# Fitting a helical minibinder to a PIN domain

A protein surface that mixes oily and charged side chains poses a double problem: a partner must cover nonpolar groups closely while compensating any polar group it strips of water. Here that surface belonged to a PIN domain-containing protein from Sulfolobales, and the partner was a 78-residue minibinder.

Target sequence: MRRKILFDTGFFHVYFSGLNEEAKKAVEEVYTGKSVGYTLDLNLAEFLYTYGKLNGVEEANVRLSLILNSPIKIVSTNKELALRAGELKVKYQNLSIVDCFLVAFAEKENTVIYTTDSEIKRVYKNTIILHS

Starting binder: NPEIRRLQRELRALLRRKRSLERRVERLKPLAASGSPVWIARHQRAQQALQDTKLMIKVTRYQLRKAREAAAAAGEPQ

Computed backbone of the complex, before any changes:
């Protein structure tokens, strides 16, 4: 089975900086089919907001178009993920609700998470921390 | 196949833009090294545009590969 990678919002900030070789390699593995790449629809919403505030909505939409036209799979939320995310939020109050959905999906699909947030690694051990 | 031809045209245009941006980045590099805020900003914007163009090429090559695979599965010429 190919390795499954789950990318969060912070990963995309690092990836689009163009300065992190590990981020480039992970996305290249998805393009070549060596890995299966995922991100949540919630992470796209969060990216639009965070990147858009810093750089303008037009610049955020360019990057989002690159993600949406890539082989990265966009995961929609559902009742099963929402209920698991809620359980995780009760247990791990330091995680945002979006991060709880991220961990819920990672558990279900047995992915590695690529993120900039060390709090995620404390909750889900199969996590790679990228540094900007 | 009209989708393949469209993607080929897009890829050629992106490759031309990449070469133009590479030349612009190289021209701006020594000006930015002078420390002038205007030239530093122009160099950074050109570098970002070049990065964006490289990513667009990657996406377009992927889409072209998928379109060719789909045409081959349907028995169409490429």

All structures and binding effects were predicted from modeled interfaces, and none was measured. The starting design, which had no reliable placement on the target, served as the first running best.

## Round 1: L55F

Checked in silico, L55F, in the binder's second helix, looked like a downgrade. Neither leucine nor the bulkier phenylalanine gave a dependable pose, so contacts could not explain the loss.

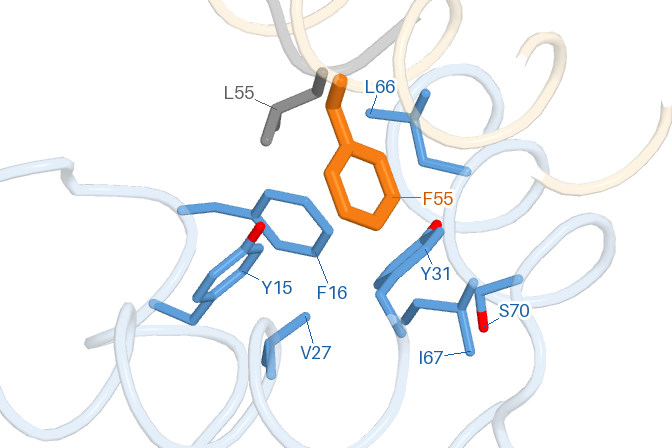
L55F near target Y15, F16, Y31 and L66, with the old side chain gray, the new one orange and target residues blue. Here and below, any dashes link polar atoms that lie close in one sampled model; the text counts only contacts that most of the models share.

## Round 2: L55N

The L55N variant brought no predicted gain or loss. The small, polar asparagine rested against target L66, but the starting design remained the running best.

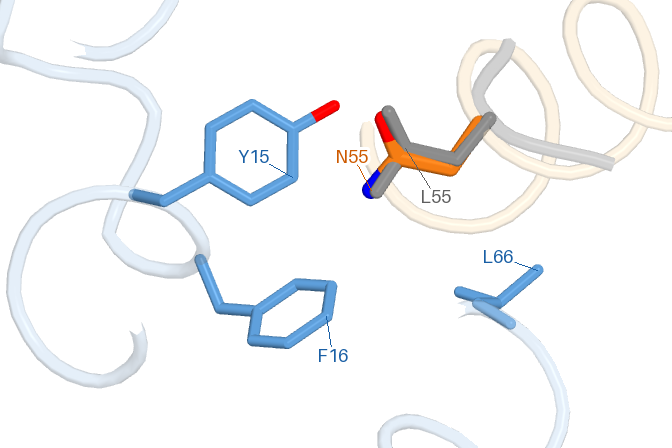
L55N with target Y15, F16 and L66.

## Round 3: D52G

Relative to the running best, D52G made a poorer predicted binder. Glycine removed a charge and may have loosened the second helix, but neither version docked reliably enough to show a cause.

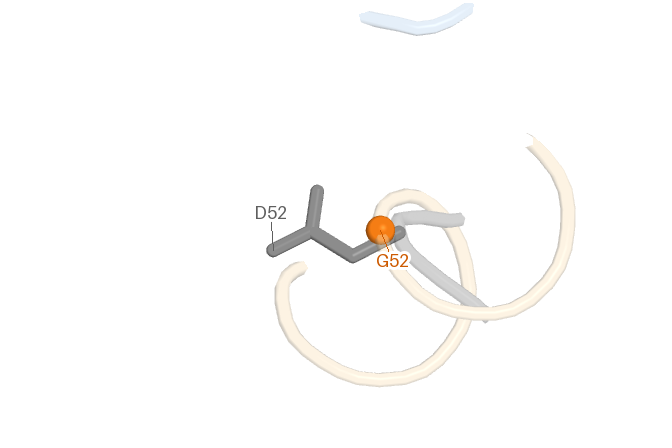
D52G, with the old binder laid onto the new pose and no target residue near enough to draw.

## Round 4: L55P

The swap modeled here was L55P, and it appeared to leave binding unaffected. Proline usually strains a helix, but there may have been little interface to spoil. The pose stayed uncertain, and leucine was retained.

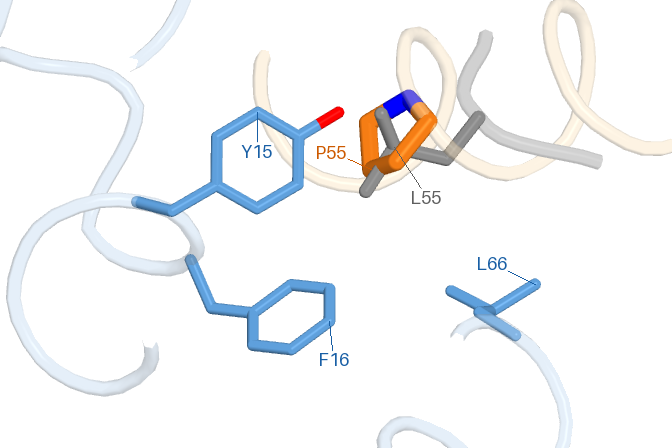
L55P beside target Y15, F16 and L66.

## Round 5: K58L

Predicted binding after K58L was weaker. Trading a charged side chain on the second helix for a hydrocarbon left the placement unresolved and the loss unexplained.

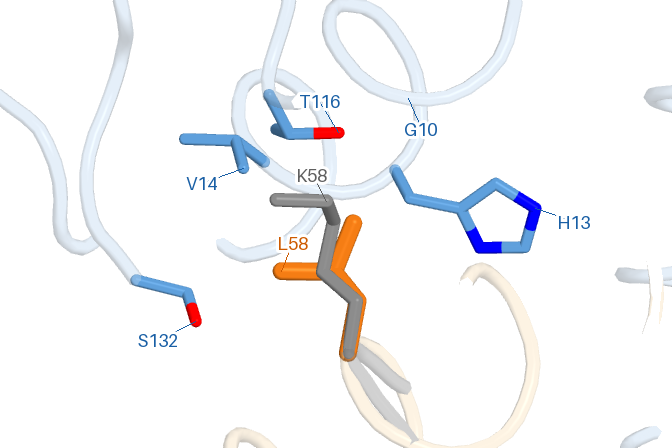
K58L near target G10, H13 and V14, with the old binder laid onto the new pose.

## Round 6: Q63V

Checked in silico, Q63V looked like an upgrade, and it entered the running best. The binder now had a discernible pose, although the valine, also on the second helix, only grazed target N69. So light a contact hardly explained the gain.

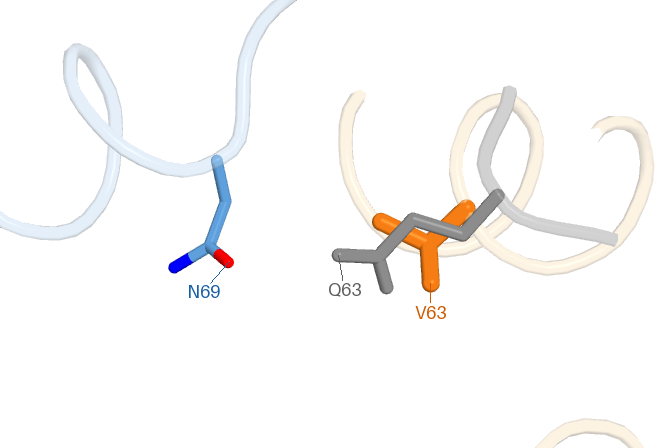
Q63V with target N69.

## Round 7: Q51W

The Q51W variant was a keeper, predicted to bind far better. Glutamine at this second-helix position had made no lasting contact. Tryptophan hydrogen-bonded to the backbone of target Y15 and lay against target Y15, F16, G18 and K24. One turn away, binder Q48 gained a hydrogen bond to the backbone of target F16.

An indole combines a broad nonpolar face with a hydrogen-bond donor, which probably suited this patch of aromatic rings and accessible backbone.

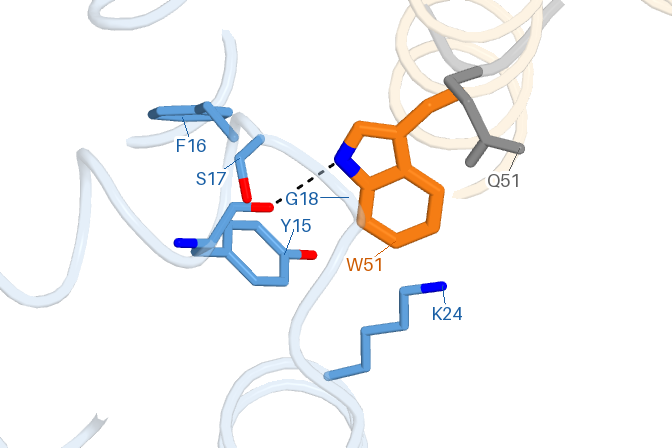
Q51W among target Y15, F16, S17, G18 and K24.

## Round 8: L55V/M56V/K58L

Relative to the running best, L55V/M56V/K58L made a better predicted binder, and all three swaps were carried forward. Binder L55 had touched target Y15, F16 and L66, whereas valine touched only Y15. Binder M56 had brushed target V62 and L66, while its replacement settled against L66. At position 58, leucine gave up lysine's salt bridge to target E28 but stayed against target Y31.

More compact side chains may have seated the helix better, though no single swap could be credited.

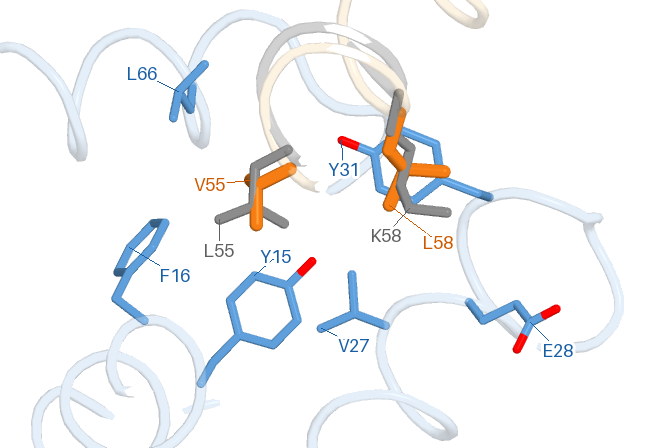
L55V and K58L with target Y15, F16, E28, Y31 and L66.

## Round 9: W51Q

The reversal W51Q was modeled next, and it appeared to impair binding severely. Glutamine kept the hydrogen bond to the target's Y15 backbone and still touched G18, but lost the packing against Y15, F16 and K24. Binder V55 picked up target L66, while binder Y62 lost target S70. Since the hydrogen bond survived, tryptophan's value probably lay in its ring surface.

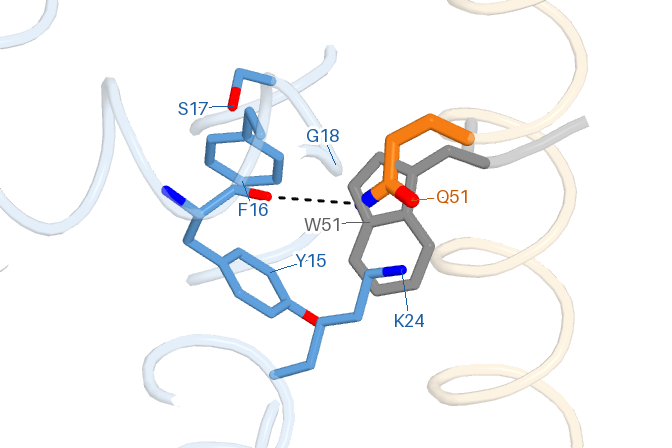
W51Q among target Y15, F16, G18 and K24.

## Round 10: D52E/L58R/Y62L

Computed binding after D52E/L58R/Y62L was far weaker. In the running best, binder D52 formed a salt bridge with target R63, L58 leaned on target Y31, and Y62 covered target Y31, S70 and P71. Lengthening the acid, adding a positive charge and removing the ring left no credible pose, and their effects could not be separated.

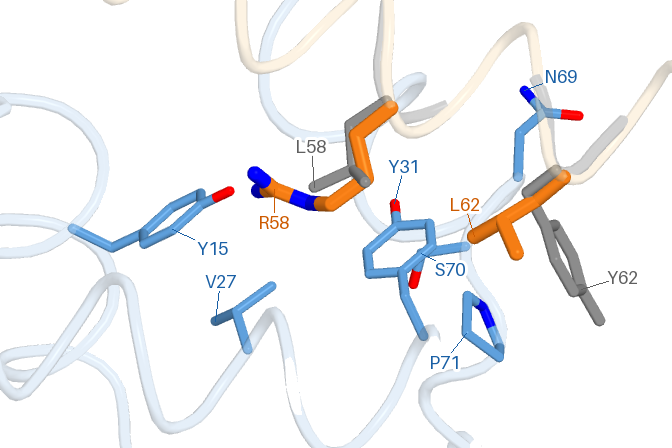
Y62L and L58R near target Y31, S70 and P71, with the variant laid onto the earlier pose.

## Round 11: V55Q

Checked in silico, V55Q looked like a downgrade. Glutamine reached target F16 and L66 as well as Y15, but binder W51 lost its contact with F16, and V56 its contact with L66. The long, polar side chain may have displaced better-suited nonpolar neighbors. Asparagine had been tolerated here, but it was shorter and was tried before those neighbors existed.

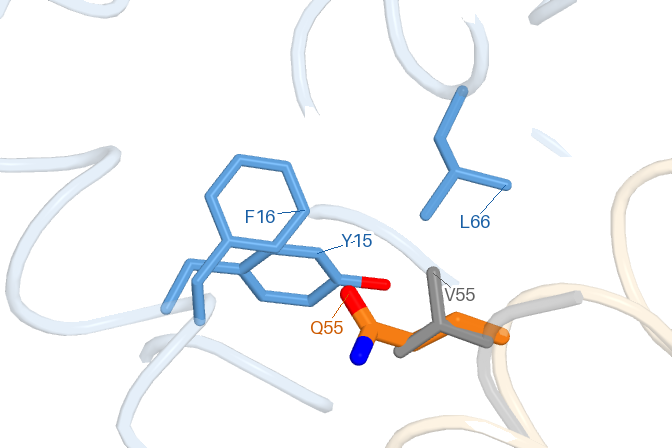
V55Q with target Y15, F16 and L66.

## Round 12: R65K

The R65K variant showed neither gain nor loss in the prediction and was not adopted. Arginine, farther along the second helix, had hydrogen-bonded to the backbone of target Y31, while lysine found no stable partner. That bond apparently added little, perhaps because water competes well at an interface's rim.

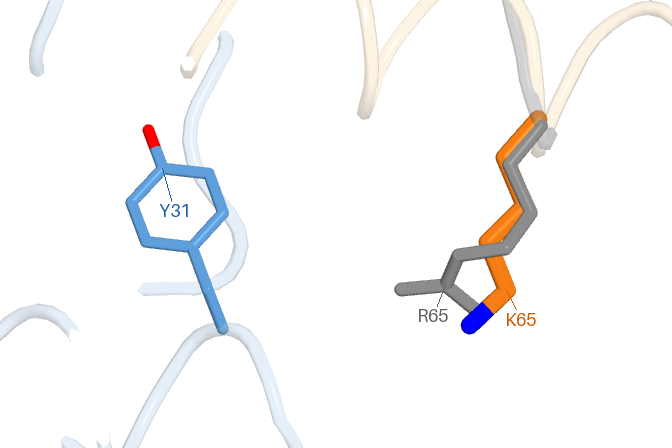
R65K with target Y31.

## Round 13: R42K/Q47K/V63Q

Relative to the running best, R42K/Q47K/V63Q made an equivalent predicted binder and was set aside. Binder positions 42 and 47 had no persistent target contact before or after. The restored Q63 hydrogen-bonded to the backbone of target N69, a residue valine had only skimmed. Valine thus seemed dispensable in this setting, despite its earlier benefit.

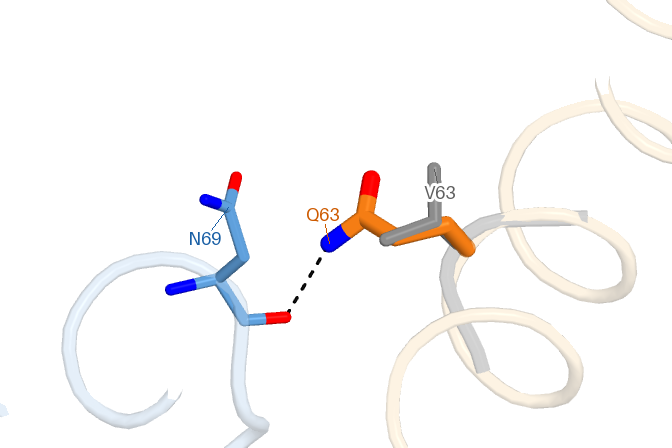
V63Q with target N69.

## Round 14: L58K

When L58K was modeled, it appeared to leave binding unchanged, so leucine stayed. Lysine regained the salt bridge to target E28 and still lay against target Y31, presumably through its methylene chain. The cost of dehydrating the charges may have offset their attraction. The result also suggested that round 8 owed more to the valines than to leucine.

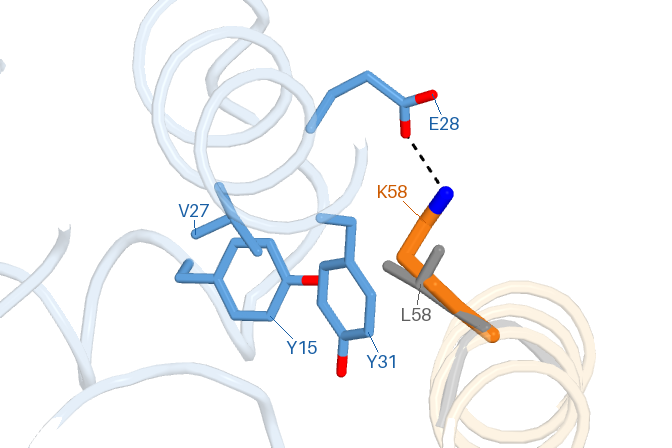
L58K with target Y15, V27, E28 and Y31.

## Round 15: D52N/L58N/Y62K

Binding after D52N/L58N/Y62K was predicted to be far weaker, and the binder lost its defined placement. The swaps neutralized the partner of target R63 and put polar groups where leucine and tyrosine had covered target Y31. Any of these changes could have contributed.

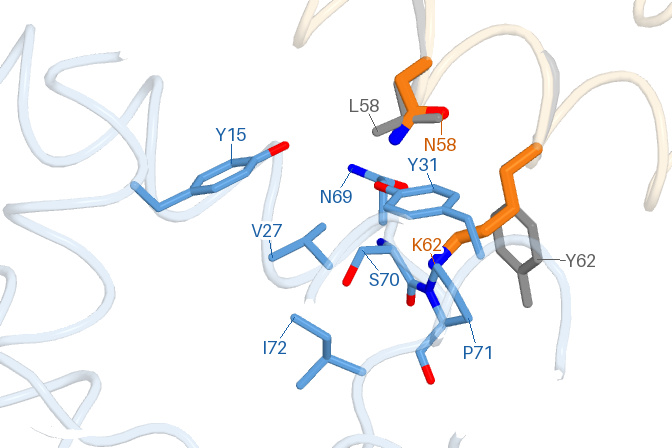
Y62K and L58N near target Y31, S70 and P71, with the variant laid onto the earlier pose.

## Round 16: Q48Y/L58A/Y62L

Checked in silico, Q48Y/L58A/Y62L looked like a downgrade, and the binder took a different pose. Its residue 48 left the target's F16 backbone for E28 and Y31. Its residues 58 and 62 both left target Y31: the alanine's backbone hydrogen-bonded to target R63, and the leucine met target N55 and E59. Trimming these side chains while adding a ring elsewhere may have encouraged the shift.

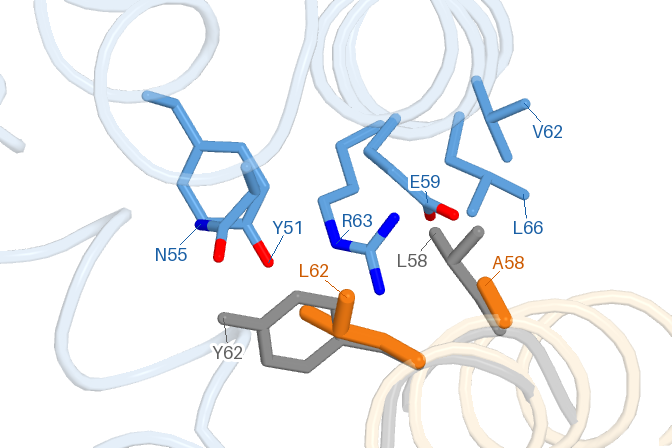
Y62L and L58A near target N55, E59 and R63, with the old binder laid onto the new pose.

## Round 17: Y62R

The Y62R variant was one to drop, predicted to bind far worse. Tyrosine had lain across target Y31, S70 and P71, whereas arginine left no trustworthy pose. Aromatic rings fit well against tyrosine and proline, and a flexible cation probably could not substitute. Losing Y62 may therefore also have contributed to the declines in rounds 10, 15 and 16.

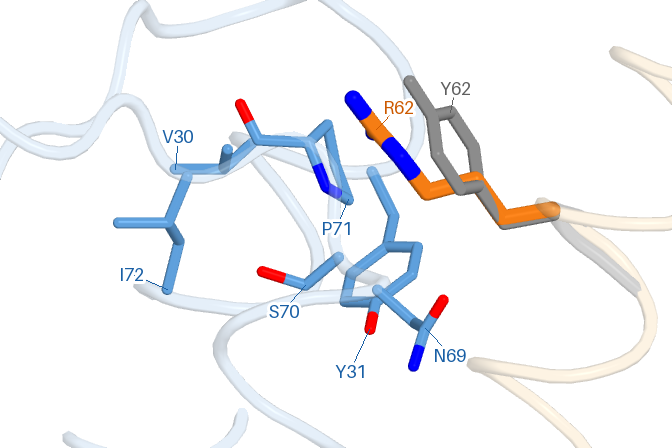
Y62R near target Y31, S70 and P71, with the variant laid onto the earlier pose.

## The resulting design: Q51W/L55V/M56V/K58L/Q63V

The best design overall came from round 8. It had a confidently modeled interface and was predicted to bind far better than the start.

Final binder: NPEIRRLQRELRALLRRKRSLERRVERLKPLAASGSPVWIARHQRAQQALWDTKVVILVTRYVLRKAREAAAAAGEPQ

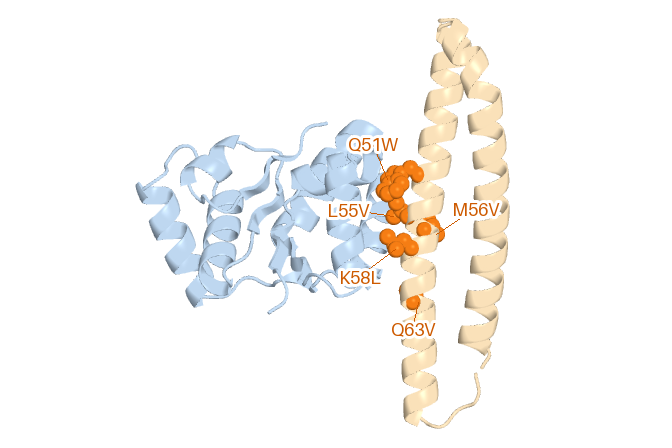
The final complex, with the target pale blue, the binder pale orange and side chains changed from the start as orange spheres.

## What this target wants

The predictions favored a helix with two aromatic anchors three turns apart: W51 against target Y15, F16, G18 and K24, and Y62 against target Y31, S70 and P71. Between them, they favored compact nonpolar side chains, with V55 on target Y15 and V56 on target L66. Binder V59, against target L66 and N69, was never varied.

Position 58 accepted leucine or lysine against target Y31, and position 65 accepted arginine or lysine. Binder Q48 bonded to the target's F16 backbone and D52 paired with target R63, although neither was tested alone in this pose.

The changes to avoid, according to the predictions, were glutamine at position 55 and, above all, the exchange of either aromatic anchor for a flexible polar or charged side chain.